The target is immunity protein Imm6 from Pasteurella skyensis.

Target sequence: MQKSDFLTLTDIEKCKAVLKVCEQVIPLLKDNQNIYTAVNPATTKAKQFVLQQDIQASAISVFLDNIDEDNDLGMLVYQVKNDKEEQALDIIIYIIGFIANIAHKMENTISLMPAPVIEATDEVVFEIFALYEKLQVQ

Starting minibinder sequence: RRRRELYVQARRARHQYEDTASPDVVAKLQALERYAWRMLRGGRRPDRSDADVEAAMAALERIVESQ

Folding the sequences together gives this model.
Amino acid sequence: MQKSDFLTLTDIEKCKAVLKVCEQVIPLLKDNQNIYTAVNPATTKAKQFVLQQDIQASAISVFLDNIDEDNDLGMLVYQVKNDKEEQALDIIIYIIGFIANIAHKMENTISLMPAPVIEATDEVVFEIFALYEKLQVQ
Amino acid sequence: RRRRELYVQARRARHQYEDTASPDVVAKLQALERYAWRMLRGGRRPDRSDADVEAAMAALERIVESQ
């Protein structure tokens, strides 16, 4: 997808586009069961928001700013076993952050966004697409 | 790795003090956390140095010690 095409999408259409990438990346973590099971709740909440917009933004962003570190995706990166798993987890983290960013904007709770969500802007999404293409060559 | 440790420690400090520290201290902790996240995202890029990481760790330690 070209940058100009992505930037003309509505916020929800953007979320749908990045969610497709997330669904393709998750299976790359299948040999790391701890991380694989940990990302599932976050992606489930993100998908629920994208489809129905009926949850609070904090229900998504909590996976990137959780006092319980076992439920924080950013704290799980020490458990990756190789570069492929690290890149896959990074992509998922950025996608969850992007969807949470849009949810916070729609709610007008921008002041509550944690760092991984604040930094997950449209420009970071193009970095995600580039990283995803590198993973597909591996 | 020191960059990931910096992020983890900055985030833990914000969680520990965000409800009790002054607004100025909370703002400094938030700024360090965002800086640490950006350094972690920049990963292996050569425009970030180990000295920058150590300076940020020292700044975090000074804030924590003042609480």
């Amino acid at each position: 997808m070209q940058k100009s095409d992505f930037l003309t999408l509505t916020d929800i259409e953007k979320c749908k586009a990045v969610l497709k990438v997330c669904e393709q990346v998750i299976p790359l973590l299948k040999d790391n069961q701890n991380i694989y099971t940990a990302v599932n709740p976050a992606t489930t909440k993100a998908k629920q928001f994208v489809l129905q917009q009926d949850i609070q933004a904090s229900a998504i962003s909590v996976f990137l700013d959780n006092i319980d570190e076992d439920n924080d995706l950013g704290m799980l990166v020490y458990q990756v076993k190789n570069d492929k798993e690290e890149q896959a987890l990074d992509i998922i983290i950025y996608i969850i952050g992007f969807i949470a960013n849009i949810a916070h904007k729609m709610e007008n709770t921008i002041s509550l966004m944690p760092a991984p969500v604040i930094e997950a802007t449209d420009e970071v999404v193009f970095e995600i697409f580039a990283l995803y293409e590198k993973l597909q060559v591996q | 790795r020191r960059r990931r440790e910096l992020y983890v420690q900055a985030r833990r400090a914000r969680h520990q003090y965000e409800d009790t520290a002054s607004p100025d201290v909370v703002a400094k902790l938030q700024a360090l956390e965002r800086y640490a996240w950006r350094m972690l995202r920049g990963g292996r890029r050569p425009d970030r140095s180990d000295a920058d990481v150590e300076a940020a760790m020292a700044a975090l330690e000074r804030i924590v010690e003042s609480q």

All structures and changes in binding described here are computed by a model that judges predicted interfaces; none is measured.

The first design makes the edits R11K+R14L in the binder's first helix. Both arginines form salt bridges with target D65, and R11 also pairs with target D72, rests against M75 and hydrogen-bonds to the L64 backbone. The design is a poorer predicted binder than the starting sequence, which remains the parent sequence. No reliable binding arrangement emerges. Weaker pairing with the acidic patch is a plausible cause, though neither edit can be singled out.

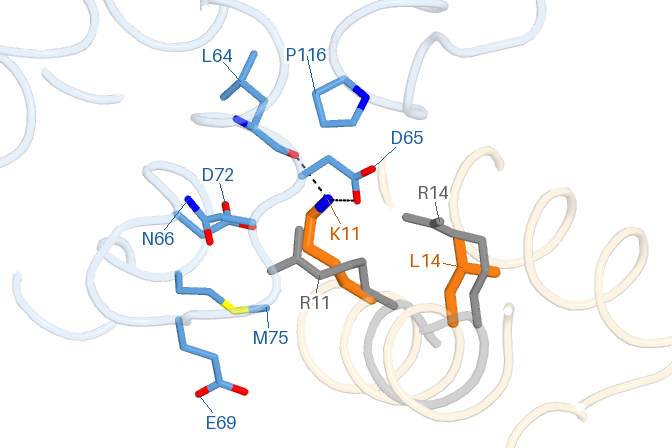
R11K+R14L, with old side chains in gray, new ones in orange and target residues, including L64, D65 and D72, in blue. Each close-up shows one of several predicted models, with close polar atoms joined by dashes; the text follows the consensus of the predictions, so the two can differ.

In the second helix, E33K reverses the charge of a glutamate lying close to the target's likewise negative D65. The edit is predicted to impair binding severely, and the model cannot place the binder with confidence. The contacts do not explain this. Perhaps E33 helps offset the binder's many arginines, a role that would outweigh its apparent repulsion from the target.

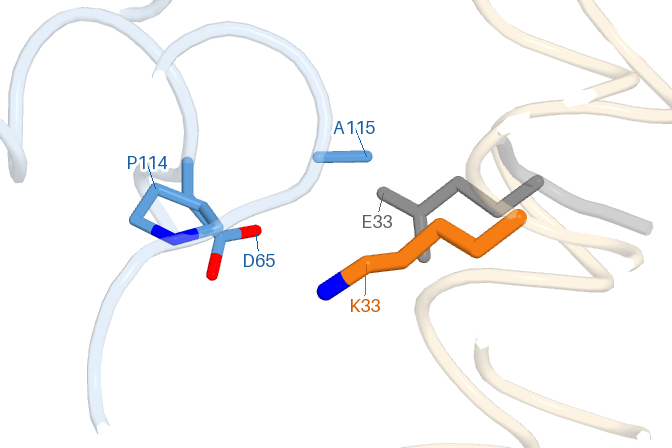
E33K beside target D65, P114 and A115.

R11F puts an aromatic ring in place of the arginine that bridges target D65 and D72. This design scores about level with the parent sequence and is not kept. F11 lies against target D65, D72 and M75, while binder Y7 gains contact with M75. The added packing may compensate for the lost salt bridges.

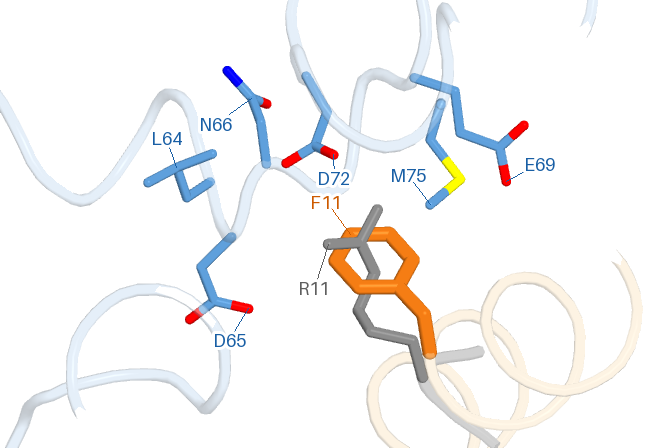
R11F among target D65, D72 and M75.

E5V+E33Q removes two negative charges from the binder: E5 only grazes target Y78, and E33 sits near target D65. The pair is predicted to diminish binding and is dropped. With no dependable model of the complex, new contacts cannot be read. The result fits a charge-balancing role for E33, although E5V may contribute.

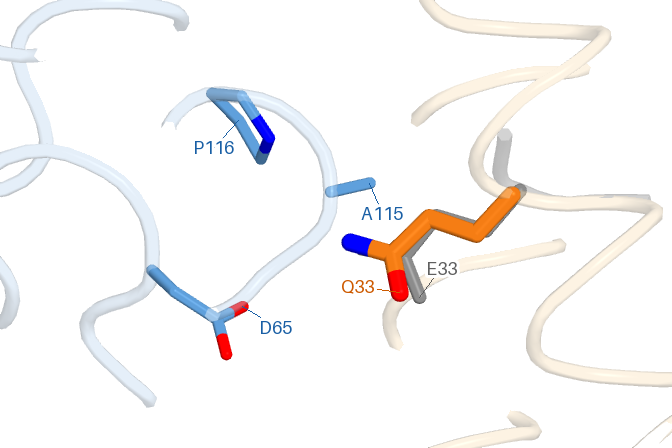
E33Q near target D65, A115 and P116.

K28E reverses a charge in the second helix, at a position with no stable contact to the target. Predicted binding is essentially unchanged, and the parent sequence stays. E28 makes no lasting contact either, which probably explains the tolerance, even though binder R11 loses its salt bridge to target D65.

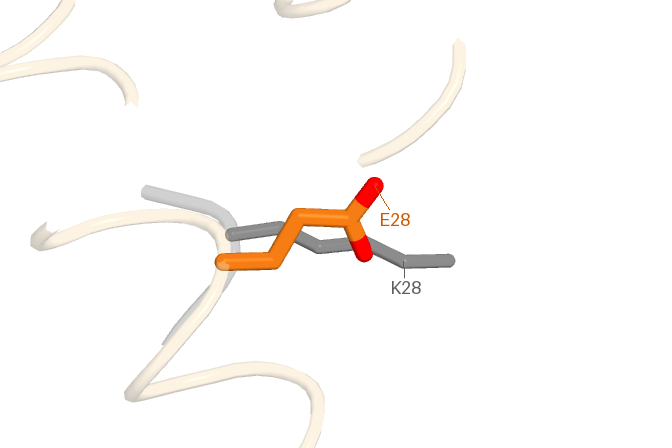
K28E, with no target residue near enough to draw.

H15L replaces a first-helix histidine that touches target D65 and hydrogen-bonds to it. The design scores below the parent sequence, and its placement on the target becomes uncertain. Leucine's side chain cannot donate a hydrogen bond, so it is likely a poor neighbor for this carboxylate.

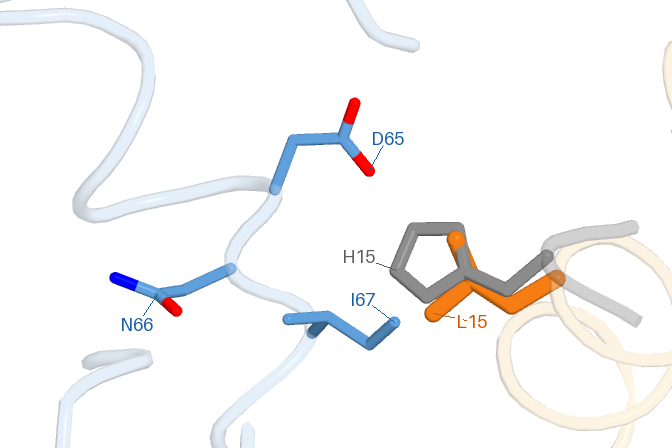
H15L beside target D65, N66 and I67.

R41M alters a second-helix arginine that leans on target Y94 and pairs with target E127. The edit leaves predicted binding about the same and is not adopted. M41 keeps the Y94 contact without the salt bridge, while binder H15 and R34 lose some packing. A long side chain may matter more than charge here.

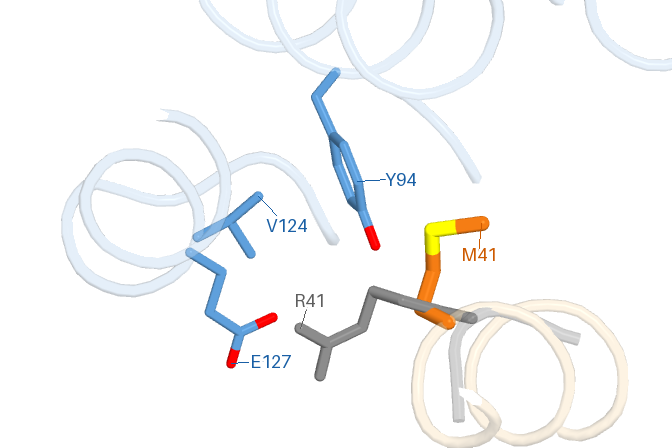
R41M with target Y94, V124 and E127.

R11I+R12K changes adjacent arginines, the first paired with target D65 and D72, the second with target E69. The design scores on a par with the parent sequence, which is retained. The binder shifts: I11 only brushes the target, K12 meets target I67, and binder R4 and R34 lose salt bridges. New contacts from binder Y7, V8 and E33 may make up the difference, showing how similar outcomes can hide different interfaces.

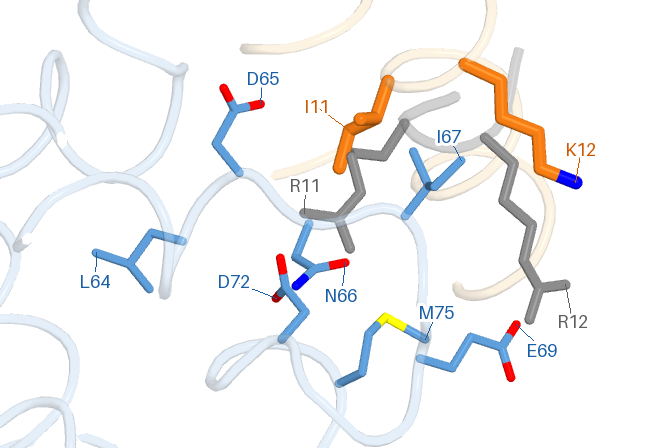
R11I+R12K near target D65, I67, E69 and D72.

E33M+R38N replaces the glutamate near target D65 and an arginine that lies against target E119 in a salt bridge. Together the edits are predicted to destabilize the complex, and both are discarded. The model finds no convincing arrangement; losing the E33 charge, the R38 contact or both could be responsible.

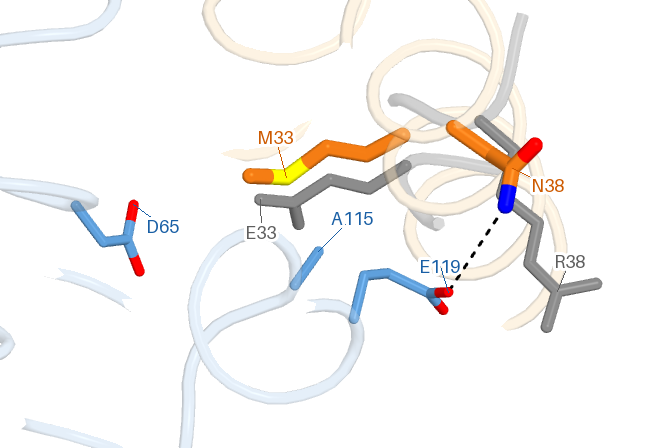
E33M+R38N with target D65, A115 and E119.

R4I+H15Q edits two sites on the first helix. R4 rests on target V77 and Y78 and pairs with E86, while binder H15 hydrogen-bonds to target D65. Predicted binding holds steady, so the parent sequence stands. I4 preserves the packing and Q15 the hydrogen bond, though binder R11 loses some contacts. Compared with the earlier leucine, glutamine suggests that position 15 needs a hydrogen-bonding group more than histidine specifically.

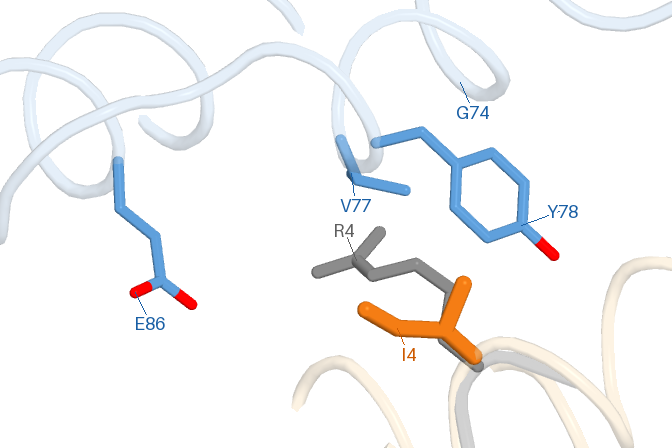
R4I beside target V77, Y78 and E86.

R4L+R38K again replaces the arginine on target V77, Y78 and E86, along with the one paired with target E119. This design is a better predicted binder and becomes the parent sequence. L4 still sits on target V77 and Y78, and K38 on target E119, but neither forms a salt bridge, and binder R11 and R34 lose contacts too. Leucine plausibly suits the nonpolar patch, yet the contacts do not clearly explain the gain, and neither edit is tested alone.

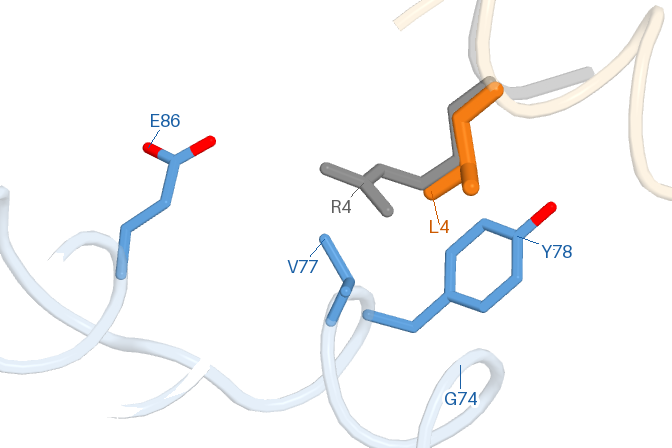
R4L beside target V77, Y78 and E86.

R12Q+E33R removes the arginine paired with target E69 and makes the glutamate near target D65 positive. The design scores far below the new parent sequence and yields no trustworthy binding geometry. R12Q may share the blame, but the resemblance to E33K suggests that positive charge at position 33 is especially unfavorable.

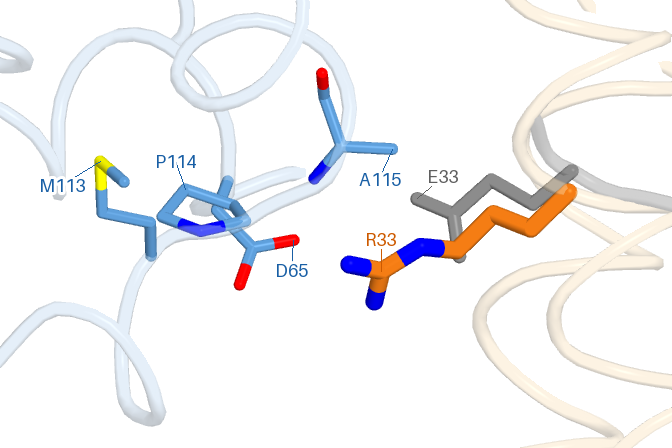
E33R near target D65, M113, P114 and A115.

G43P changes a glycine in the loop after the second helix, where it has no consistent target contact. The edit is predicted to boost binding and is carried forward. P43 nestles against target V124, E127 and I128. Elsewhere, binder R11 gains a hydrogen bond to the target N66 backbone, E33 and R34 reach target A115, and V8 leaves target Y78. Proline probably helps by adding nonpolar surface and stiffening the loop.

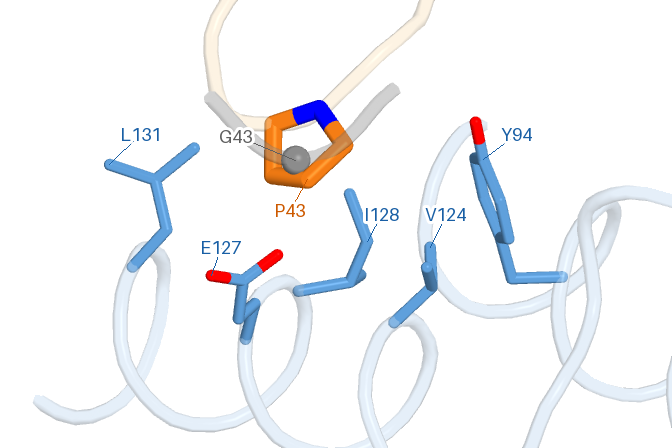
G43P with target V124, E127 and I128.

R11F+L40F introduces two rings. R11 now hydrogen-bonds to the backbone of target L64 and N66 and pairs with D65 and D72, whereas binder L40 has no regular partner. The combination is predicted to impair binding and is set aside. F11 touches target D65 and I67, and F40 reaches target V77, but binder P43 loses target I128. Since R11F was neutral earlier, either L40F is costly or the arginine has become more valuable in this parent sequence.

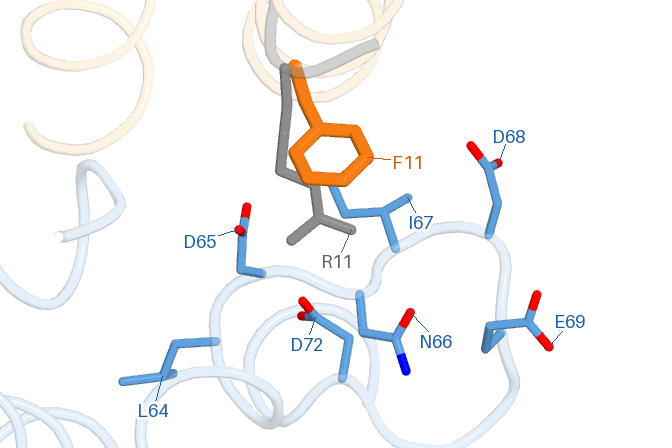
R11F among target L64, D65, N66, I67 and D72.

V8A+P46S shrinks a first-helix valine resting on target M75 and replaces a loop proline with no persistent target contact. The pair is predicted to stabilize the complex, and both edits join the parent sequence. A8 still touches M75, S46 finds no steady partner, and binder R41 gains hydrogen bonds to the backbone of target G74 and L76. A smaller side chain or a more pliable loop may let the binder settle better, but the two effects cannot be separated.

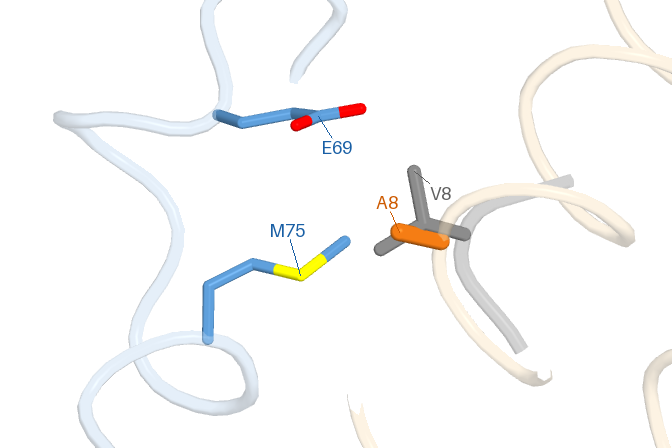
V8A beside target E69 and M75.

R41M is now made in this altered setting, where R41 hydrogen-bonds to the backbone of target G74 and L76, pairs with D90 and touches I93. The design scores about the same as the parent sequence, so arginine stays. M41 lies against target V77, D90 and I93, and its own backbone keeps a hydrogen bond to target Y94. This packing, with a new contact from binder L40 to V77, may offset the lost polar interactions, including salt bridges from binder R11 and R44.

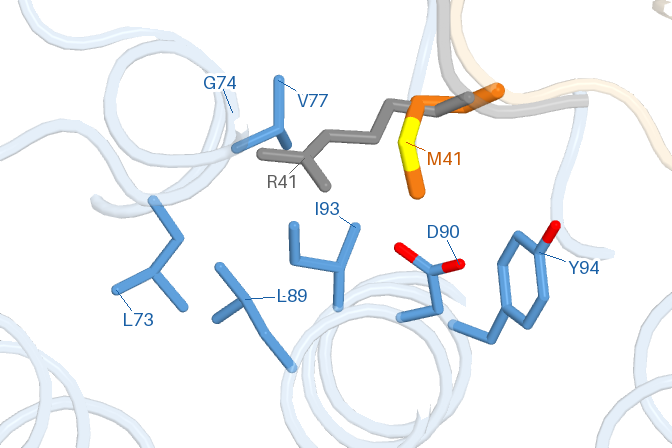
R41M among target G74, V77, D90, I93 and Y94.

The best design overall carries R4L+V8A+R38K+G43P+P46S and is a far better predicted binder than the starting sequence.

Final sequence: RRRLELYAQARRARHQYEDTASPDVVAKLQALERYAWKMLRGPRRSDRSDADVEAAMAALERIVESQ

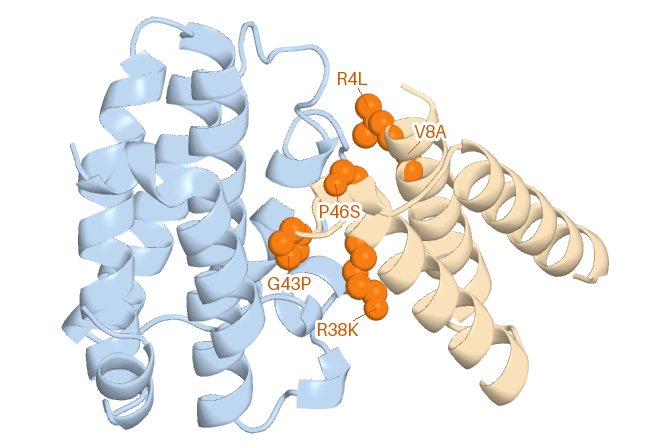
The final complex, with the target in pale blue, the binder in pale orange and side chains that differ from the start as orange spheres.

For this target, the predictions favor a binder that meets acidic patches with polar groups and covers the nonpolar surfaces between them. Binder R11, R12 and R14 engage target D65, E69 and D72, supported by a hydrogen-bonding histidine or glutamine at position 15. Binder R34 pairs with target E119, R41 with D90, R44 with E127, and R45 with E86 and D90. Some salt bridges can be traded for packing, as at positions 11 and 41, but without predicted gain.

For packing, the favored design places leucine at position 4 on target M75, V77 and Y78, tyrosine and a small alanine at 7 and 8 on M75, and tryptophan at 37 across I93, A115 and P116, although positions 7 and 37 are never varied. Proline at 43, against target V124, E127 and I128, is the only edit predicted to improve binding by itself. The predictions argue against leucine at 15, phenylalanines at both 11 and 40, and replacing R11 and R14 together. Above all, they favor keeping E33: every design that replaces it scores below its parent sequence, most sharply when the replacement is positive.